Mutating a minibinder against Arabidopsis 2-ODD-C23.2

The target was homoarginine-6-hydroxylase 2-ODD-C23.2 from Arabidopsis thaliana.

Target sequence: MVIYHRKVVFTYVRAKRFYHFLNIEMVTDFKSLLPVIDISPLLAKCDDFDMAEDAGVVEVVGKLDRACRDVGFFYVIGHGISDDLINKVKEMTHQFFELPYEEKLKIKITPTAGYRGYQRIGVNFTSGKQDMHEAIDCYREFKQGKHGDIGKVLEGPNQWPGNPQEYKDLMEKYIKLCTDLSRNILRGISLALGGSPYEFEGKMLRDPFWVMRIIGYPGVNQENVIGCGAHTDYGLLTLINQDDDKTALQVKNVDGDWIPAIPIPGSFICNIGDMLTILSNGVYQSTLHKVINNSPKYRVCVAFFYETNFEAEVEPLDIFKEKHPRKETSQVAKRVVYGQHLINKVLTTFANLVENS

Starting binder sequence: SPRLERLIEAARELLKEAKELLKNGDLEELIKMADSLLSDVKSLFSYARMLMEQGDLEAARRLLQLATELINLAQEIVDAALKLNPDSEEAKRLLEEVKKAIDRLEQLLEEIKN

Predicted starting complex, target first:
């Protein structure tokens, strides 16, 4: 770890100095302290039986490995999702959050709505501190009874806004594309860990649950307003689609420093979560991040969380235990039932939301 | 190896689930099952190639026999999906993936003979 960390930091500093010298795209490159990975070579080959041997795939896999070992956050370009769709998702989300409060409440989060729906500004807390955002919580829909008694509380349809009218169809298309993109990135991550491309498509992982948080951060006229307190993501992989004109997301690097995740137009921000940390036998560590708002403008962030199967019992995969053995596995060796942890978080969050209303 | 045994067991459980789903599954369930069967086929092919390179042709042949079972059932599932909706782009894509899997299987079986 120390040698790898020093190599990554040394390479980064040298690359940054080189871009300053060329004075090409200096604002974009200077503002990006996180890796930018063009995954188009990976996507071009991700369905081929021989993808692992492709030189373009090998190069992308190397970049994924370095990013996931270091900060656990990176920009994704060359992802094949159109700028039109990415921007329309944000535009329609802006339109919904601009509606009168009473219109937004028509889809408010309730137990009878499967804990899906709208949450008003100021009812969410992270580590005891109020988060200054509003949100829509959405979850993968599933057939009644599929996940037994534990899944029963999340049964039912998502509550999509009826205004804008096309919102549901747009978001369902977007979710499909994000699901496919996440799976393909995970094939690259599997190769980076030394597995076959398909280690994250095994029995417990091939029918992934997903979560989407559609988040609005009101504009502020003071500095350092907590939009979302520091946390790690629970699942495998997160795709973040955010407004391009404001920097509010901060990421904690391996040195313990908070660094800005400056938006890059047309990109996703991608990060690894707690379940990937477990599955990788701790090789890739999920990353603390927070949202600190300093802007008078309203900011939208649509976060897609690619998870395990709902009923997955998550433990380190055997291949990664063999390739990356660890001395102390007590925390990583604990079996985690994903659906149980999700439901516990949902119920606790809702109870706290009601208490703090 | 424990990895290989887990893969084989997972694939056999998927075959059981697929047979049940073929009886009463809707279009989306059939599509997801075909995807899962083909994903396991890809993993079985990868391990079979590794075993062939190591000279363990008996084990490789066993994995390819299991892959054959998954491919045959994936074909049945995709055919059922196309019967429900002949215009499904997802089912048409999966049909092409089944064809590619059959071609790859034939290549691997020929390599074992030599």
């Amino acid at each position: 770890m120390v040698i790898y960390h020093r190599k990554v930091v040394f390479t980064y500093v040298r690359a940054k100095r080189f871009y300053h010298f060329l004075n090409i795209e200096m604002v974009t490159d200077f503002k990006s302290l996180l890796p930018v990975i063009d995954i188009s070579p990976l996507l071009a080959k991700c369905d081929d039986f021989d993808m692992a041997e492709d030189a373009g795939v090998v190069e992308v896999v190397g970049k994924l490995d370095r990013a996931c070992r270091d900060v656990g956050f990176f920009y994704v370009i060359g992802h094949g999702i159109s700028d039109d769709l990415i921007n329309k998702v944000k535009e329609m989300t802006h339109q919904f959050f601009e509606l009168p409060y009473e219109e937004k409440l028509k889809i408010k989060i309730t137990p009878t709505a499967g804990y899906r729906g709208y949450q008003r500004i100021g009812v969410n807390f992270t580590s005891g501190k109020q988060d200054m955002h509003e949100a829509i919580d959405c979850y993968r829909e599933f057939k009644q009874g599929k996940h037994g008694d534990i899944g029963k509380v999340l049964e039912g349809p998502n509550q999509w806004p009826g205004n804008p009218q096309e919102y549901k169809d747009l978001m369902e298309k977007y979710i499909k594309l994000c699901t496919d993109l996440s799976r393909n990135i995970l094939r690259g991550i599997s190769l980076a860990l030394g597995g076959s491309p398909y280690e994250f498509e095994g029995k417990m992982l091939r029918d992934p649950f997903w979560v989407m948080r559609i988040i609005g951060y009101p504009g502020v006229n003071q500095e350092n307003v907590i939009g979302c307190g520091a946390h790690t993501d629970y699942g495998l992989l997160t795709l973040i689609n955010q407004d391009d004109d404001k920097t509010a997301l901060q990421v904690k690097n391996v040195d313990g420093d908070w660094i800005p995740a400056i938006p890059i137009p047309g990109s996703f921000i991608c990060n690894i979560g707690d379940m990937l940390t477990i599955l990788s036998n701790g090789v890739y560590q999920s990353t603390l991040h927070k949202v600190i708002n300093n802007s008078p403008k309203y900011r939208v962030c649509v976060a897609f969380f690619y998870e395990t199967n709902f009923e997955a019992e998550v433990e380190p995969l055997d291949i990664f235990k063999e390739k990356h053995p660890r001395k102390e596995t007590s925390q990583v060796a604990k079996r985690v039932v994903y659906g149980q942890h999700l439901i516990n978080k949902v119920l606790t969050t809702f109870a706290n939301l009601v208490e703090n209303s | 190896s424990p990895r290989l045994e887990r893969l084989i067991e997972a694939a056999r459980e998927l075959l059981k689930e697929a047979k049940e789903l073929l009886k009463n599954g809707d279009l989306e369930e059939l599509i997801k099952m075909a995807d899962s069967l083909l994903s396991d086929v890809k993993s079985l092919f990868s391990y079979a190639r590794m075993l062939m390179e190591q000279g363990d042709l008996e084990a490789a042949r066993r994995l390819l026999q299991l892959a054959t079972e998954l491919i045959n059932l994936a074909q049945e599932i995709v055919d059922a999906a196309l019967k429900l909706n002949p215009d499904s782009e997802e089912a048409k894509r999966l049909l092409e993936e089944v064809k590619k899997a059959i071609d790859r299987l034939e290549q691997l079986l020929e390599e074992i003979k030599n």

All structures and effects on binding described here came from computational prediction, not laboratory measurement.

Round 1 introduced Ala10→Arg into helix 1 of the starting binder, the first template, which had no reliable pose from which to read contacts. For this variant, the predicted affinity declined. The mutant could not be placed reliably either, so no contact explained the loss, and the mutation was dropped.

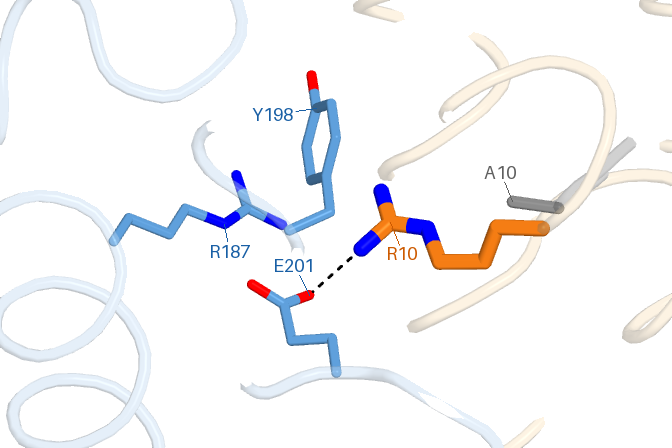
Ala10→Arg, with the old binder overlaid on the new pose, the old side chain in gray, the new in orange, and target Arg187, Tyr198 and Glu201 in blue. Only one of the repeated predictions is pictured each time, with dashes for its possible hydrogen bonds; the text follows the consensus of the predictions, so the two can differ.

Round 2 tried Ser39→Arg in helix 2, where the serine's partners were likewise unknown. Carrying it, the binder was essentially unchanged from the template in predicted binding. Its placement remained uncertain, and the serine stayed.

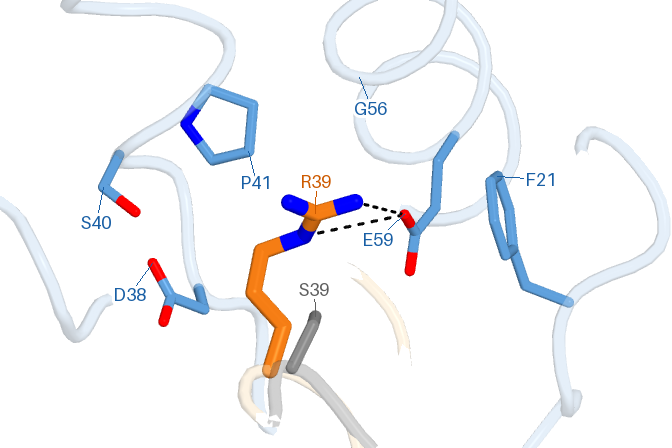
Ser39→Arg, with the old binder overlaid on the new pose and target residues including Phe21, Asp38 and Glu59.

Round 3 combined Leu27→Tyr, Ser36→Trp and Ser39→Ile, all at helix 2 positions without defined contacts. Relative to the template, the set seemed to favor complex formation strongly in the model, and the variant became the new template. A definite pose emerged, with Trp36 lying against target Arg206 and Asp207, and Ile39 against target Tyr198 and Glu201. Tyr27 found no lasting partner. Larger, nonpolar side chains at 36 and 39 probably supplied packing surface that the serines lacked, although no mutation was tested alone.

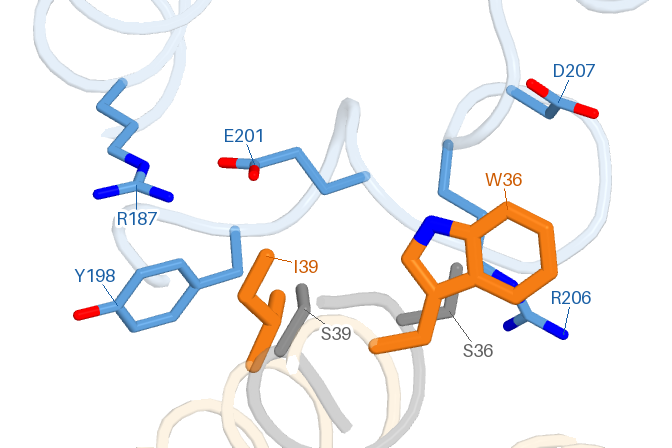
Ser39→Ile and Ser36→Trp with target Arg187, Tyr198, Glu201, Arg206 and Asp207.

Round 4 made Glu29→Tyr in helix 2, replacing a residue that formed a salt bridge with target Lys143. For this variant, the computed affinity held steady, and the template was retained. The tyrosine only grazed the lysine. New contacts elsewhere, including a salt bridge from binder Arg6 to target Glu315, may have compensated.

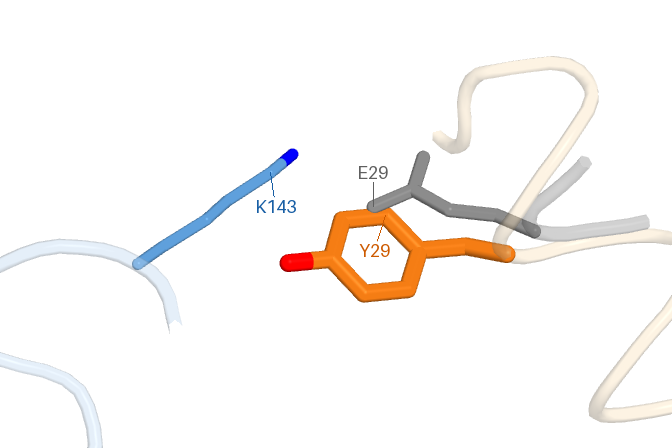
Glu29→Tyr with target Lys143.

Round 5 paired Ile39→His with Phe45→Val in helix 2. Ile39 had rested against target Tyr198 and Glu201, and Phe45 against target Phe49. Carrying both, the binder was severely impaired in predicted binding, and the pair was discarded. His39 hydrogen-bonded to target Arg187 and Glu201 but no longer packed against Tyr198, while Val45 still touched Phe49. Polar bonds may have been a poor substitute for nonpolar packing at 39, though losing the aromatic ring at 45 could also have mattered.

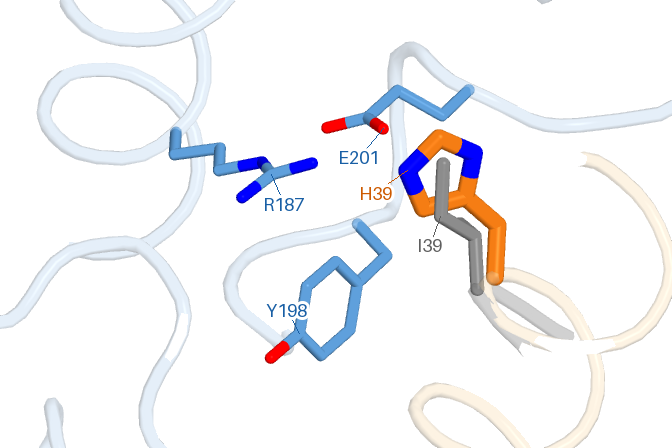
Ile39→His with target Arg187, Tyr198 and Glu201.

Round 6 introduced Ser43→Tyr and Ser46→Phe in helix 2. Ser43 had touched target Tyr198, and Ser46 had just reached target Ser196 and Pro197. Relative to the template, the pair seemed slightly to favor the modelled complex, and both were carried forward. Tyr43 lay against target Tyr198 and Glu199, hydrogen-bonding to the latter, while Phe46 settled onto Ser196 and Pro197. The rings probably covered this target loop more fully than the serines had.

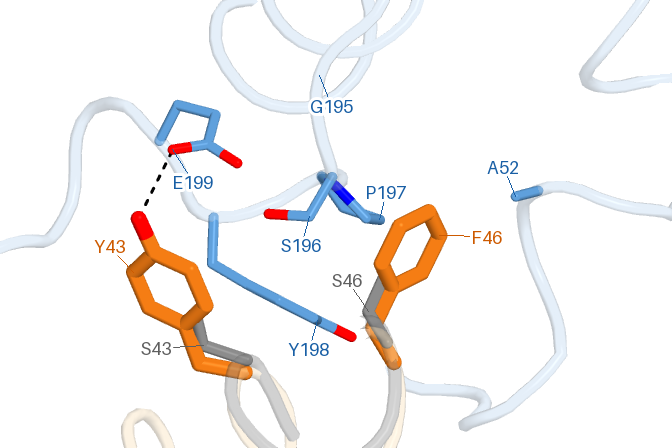
Ser43→Tyr and Ser46→Phe with target Ala52 and the loop from Gly195 to Glu199.

Round 7 tested Glu9→Arg and Ala10→Arg in helix 1, where neither residue had a persistent target contact. For this variant, the predicted affinity stayed level, and neither mutation was adopted. Arg9 remained free. Arg10 hydrogen-bonded to the backbone of target Tyr198 and Glu201 and touched Gly202, but also approached target Arg206. Repulsion between those arginines, and a lost salt bridge from binder Glu13 to target Lys203, may have offset the gains.

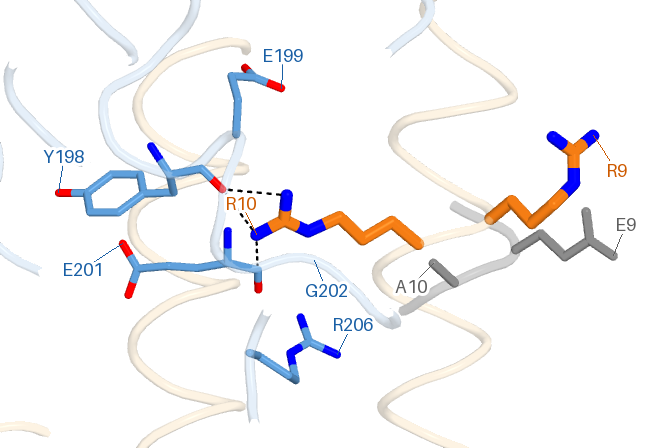
Ala10→Arg and Glu9→Arg with target Tyr198, Glu199, Glu201, Gly202 and Arg206.

Round 8 joined Glu53→Arg in helix 2 with Gln107→Arg in helix 4. Binder Glu53 had sat near a like charge, the target's own Glu53, while Gln107 had no regular partner. Carrying both, the binder was about unchanged in computed binding, so the template stood. Arg53 formed a salt bridge with that glutamate, and Arg107 stayed unengaged. Such bridges can be worth little, since water already stabilizes exposed charges.

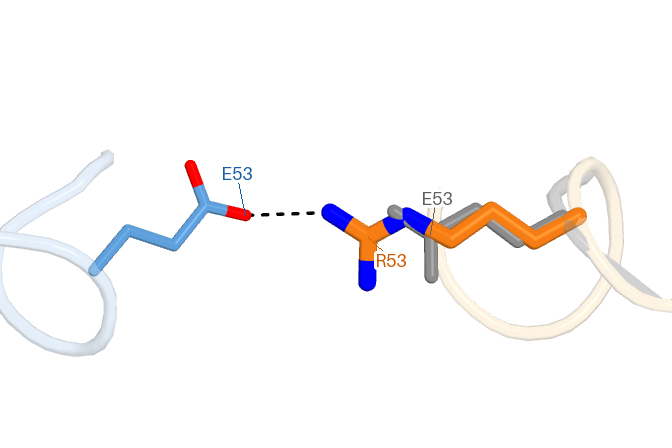
Binder Glu53→Arg with target Glu53.

Round 9 placed Glu97→Met in helix 4, at a position with no stable target contact. Relative to the template, it seemed to leave modelled complex formation unaffected and was not kept. The methionine reached target Asp47 and Phe49, while binder Lys42 exchanged its backbone hydrogen bond to Asp47 for a salt bridge. The extra packing apparently added little net benefit.

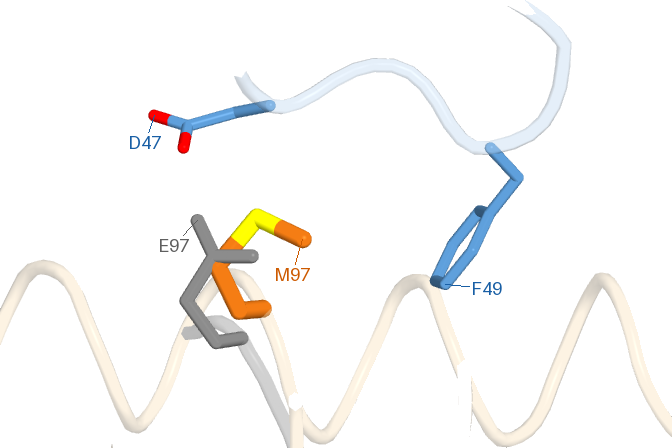
Glu97→Met with target Asp47 and Phe49.

Round 10 combined Ala10→Arg in helix 1 with Met50→Arg in helix 2. Neither old residue had consistently touched the target. For this variant, the predicted affinity improved slightly, and it became the template. Arg10 again bonded to the backbone of target Tyr198 and Glu201, and Arg50 formed a salt bridge with target Glu53. Binder Arg6 gained contacts with target Asp318 and Glu322, while binder Tyr43 lost its hold on target Glu199. Either mutation could have supplied the gain. Unlike in round 1, Arg10 had an established interface around it, which may have positioned it usefully.

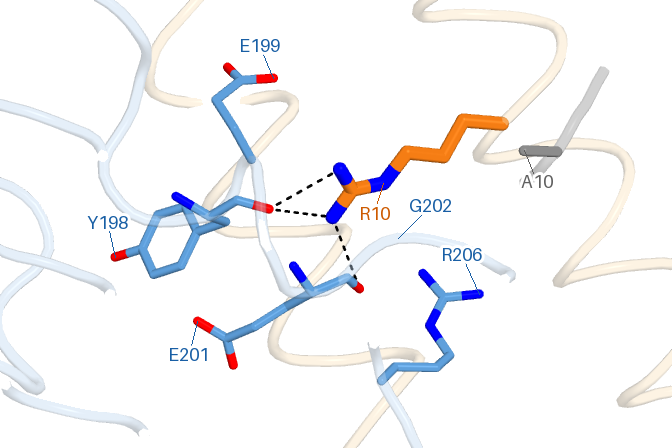
Ala10→Arg with target Tyr198, Glu199, Glu201, Gly202 and Arg206.

Round 11 tried Glu9→Arg in helix 1 and Gln54→Glu in helix 2, both at positions lacking steady partners. Carrying them, the binder matched the template in predicted binding, and they were set aside. Neither new side chain engaged the target, which probably explained the result. Salt bridges from binder Arg3 to target Glu322 and from binder Arg6 to target Asp318 disappeared without evident cost.

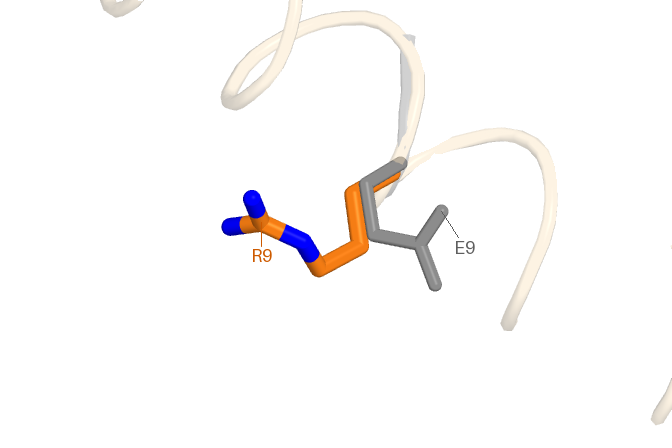
Glu9→Arg, with no target residue near enough to be drawn.

Round 12 made Arg49→Asn in helix 2, where the arginine had formed a salt bridge with target Asp50. Relative to the template, this seemed to leave predicted complex formation unaffected, and Arg49 was retained. The asparagine made no lasting contact, suggesting that the bridge was dispensable.

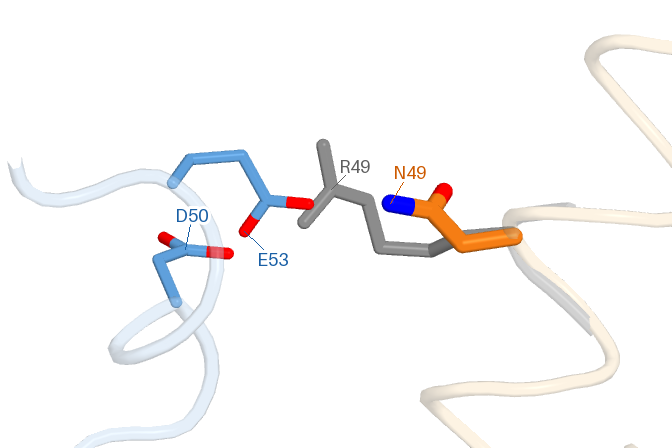
Arg49→Asn with target Asp50 and Glu53.

Round 13 paired Trp36→Ser with Ile39→Tyr in helix 2. Trp36 had lain against target Arg206 and Asp207 and hydrogen-bonded to the Arg206 backbone, while Ile39 had touched target Tyr198 and Glu201. For this variant, the computed affinity declined sharply, and the template stayed. Ser36 hydrogen-bonded to Arg206, but the tryptophan's packing was gone. Tyr39 bonded to the Tyr198 backbone and spread onto target Gly202 and Arg206, and the binder shifted. Lost bulk at 36, excess bulk at 39, or both probably disturbed the fit.

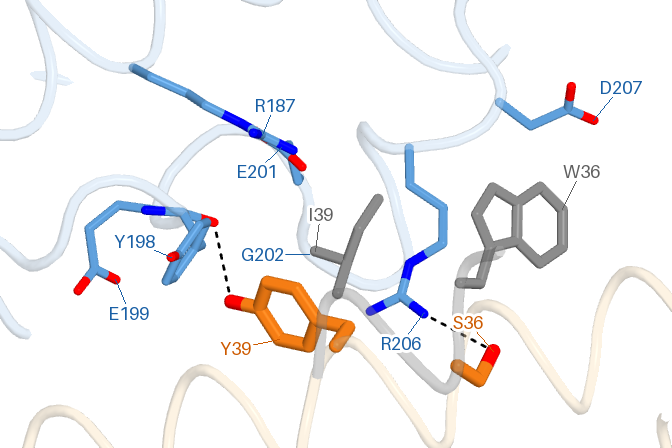
Ile39→Tyr and Trp36→Ser with target residues including Tyr198, Glu201, Gly202, Arg206 and Asp207.

Round 14 combined Asn24→Glu in helix 1 with Arg50→Met in helix 2. Asn24 had no regular partner, whereas Arg50 had paired with target Glu53. Carrying both, the binder was about unchanged in predicted binding, and the template was kept. Neither new residue engaged the target. The lost bridge thus appeared minor, hinting that Arg10 mattered more in round 10, although no variant isolated its share.

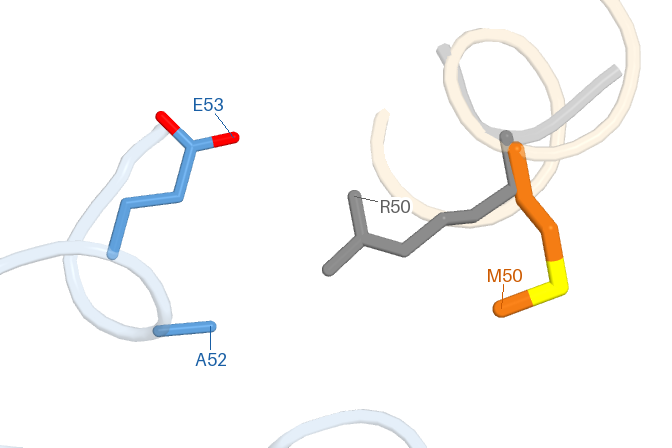
Arg50→Met with target Ala52 and Glu53.

The best design was the template from round 10, which had a confidently modelled interface and far better predicted binding than the start. It carried Ala10→Arg, Leu27→Tyr, Ser36→Trp, Ser39→Ile, Ser43→Tyr, Ser46→Phe and Met50→Arg.

Final binder sequence: SPRLERLIERARELLKEAKELLKNGDYEELIKMADWLLIDVKYLFFYARRLMEQGDLEAARRLLQLATELINLAQEIVDAALKLNPDSEEAKRLLEEVKKAIDRLEQLLEEIKN

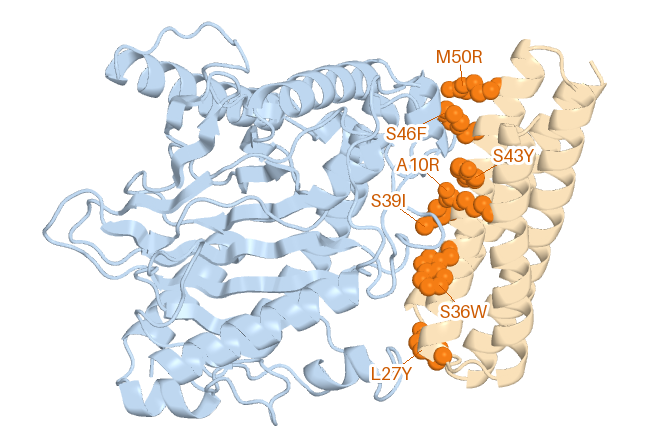
The whole final complex, with the target in pale blue, the binder in pale orange, and side chains that differ from the start as orange spheres.

Overall, the predictions favored nonpolar and aromatic side chains along binder helix 2, facing the target loop from Ser196 to Asp207. The strongest support was for a large ring at 36, tryptophan against target Arg206 and Asp207, together with a branched aliphatic residue at 39, isoleucine against target Tyr198 and Glu201. Aromatic residues at 43 and 46 jointly added a little, and binder Phe45 covered target Phe49. Once this interface existed, arginine at 10 could reach the loop's backbone, with at most a modest benefit.

The predictions disfavored histidine at 39 combined with valine at 45, and tyrosine at 39 combined with serine at 36, despite the new hydrogen bonds in both. Adding or removing salt bridges at binder positions 29, 49, 50 and 53 made little difference, so the modelled preference was to preserve the central packing before adjusting the charges around it.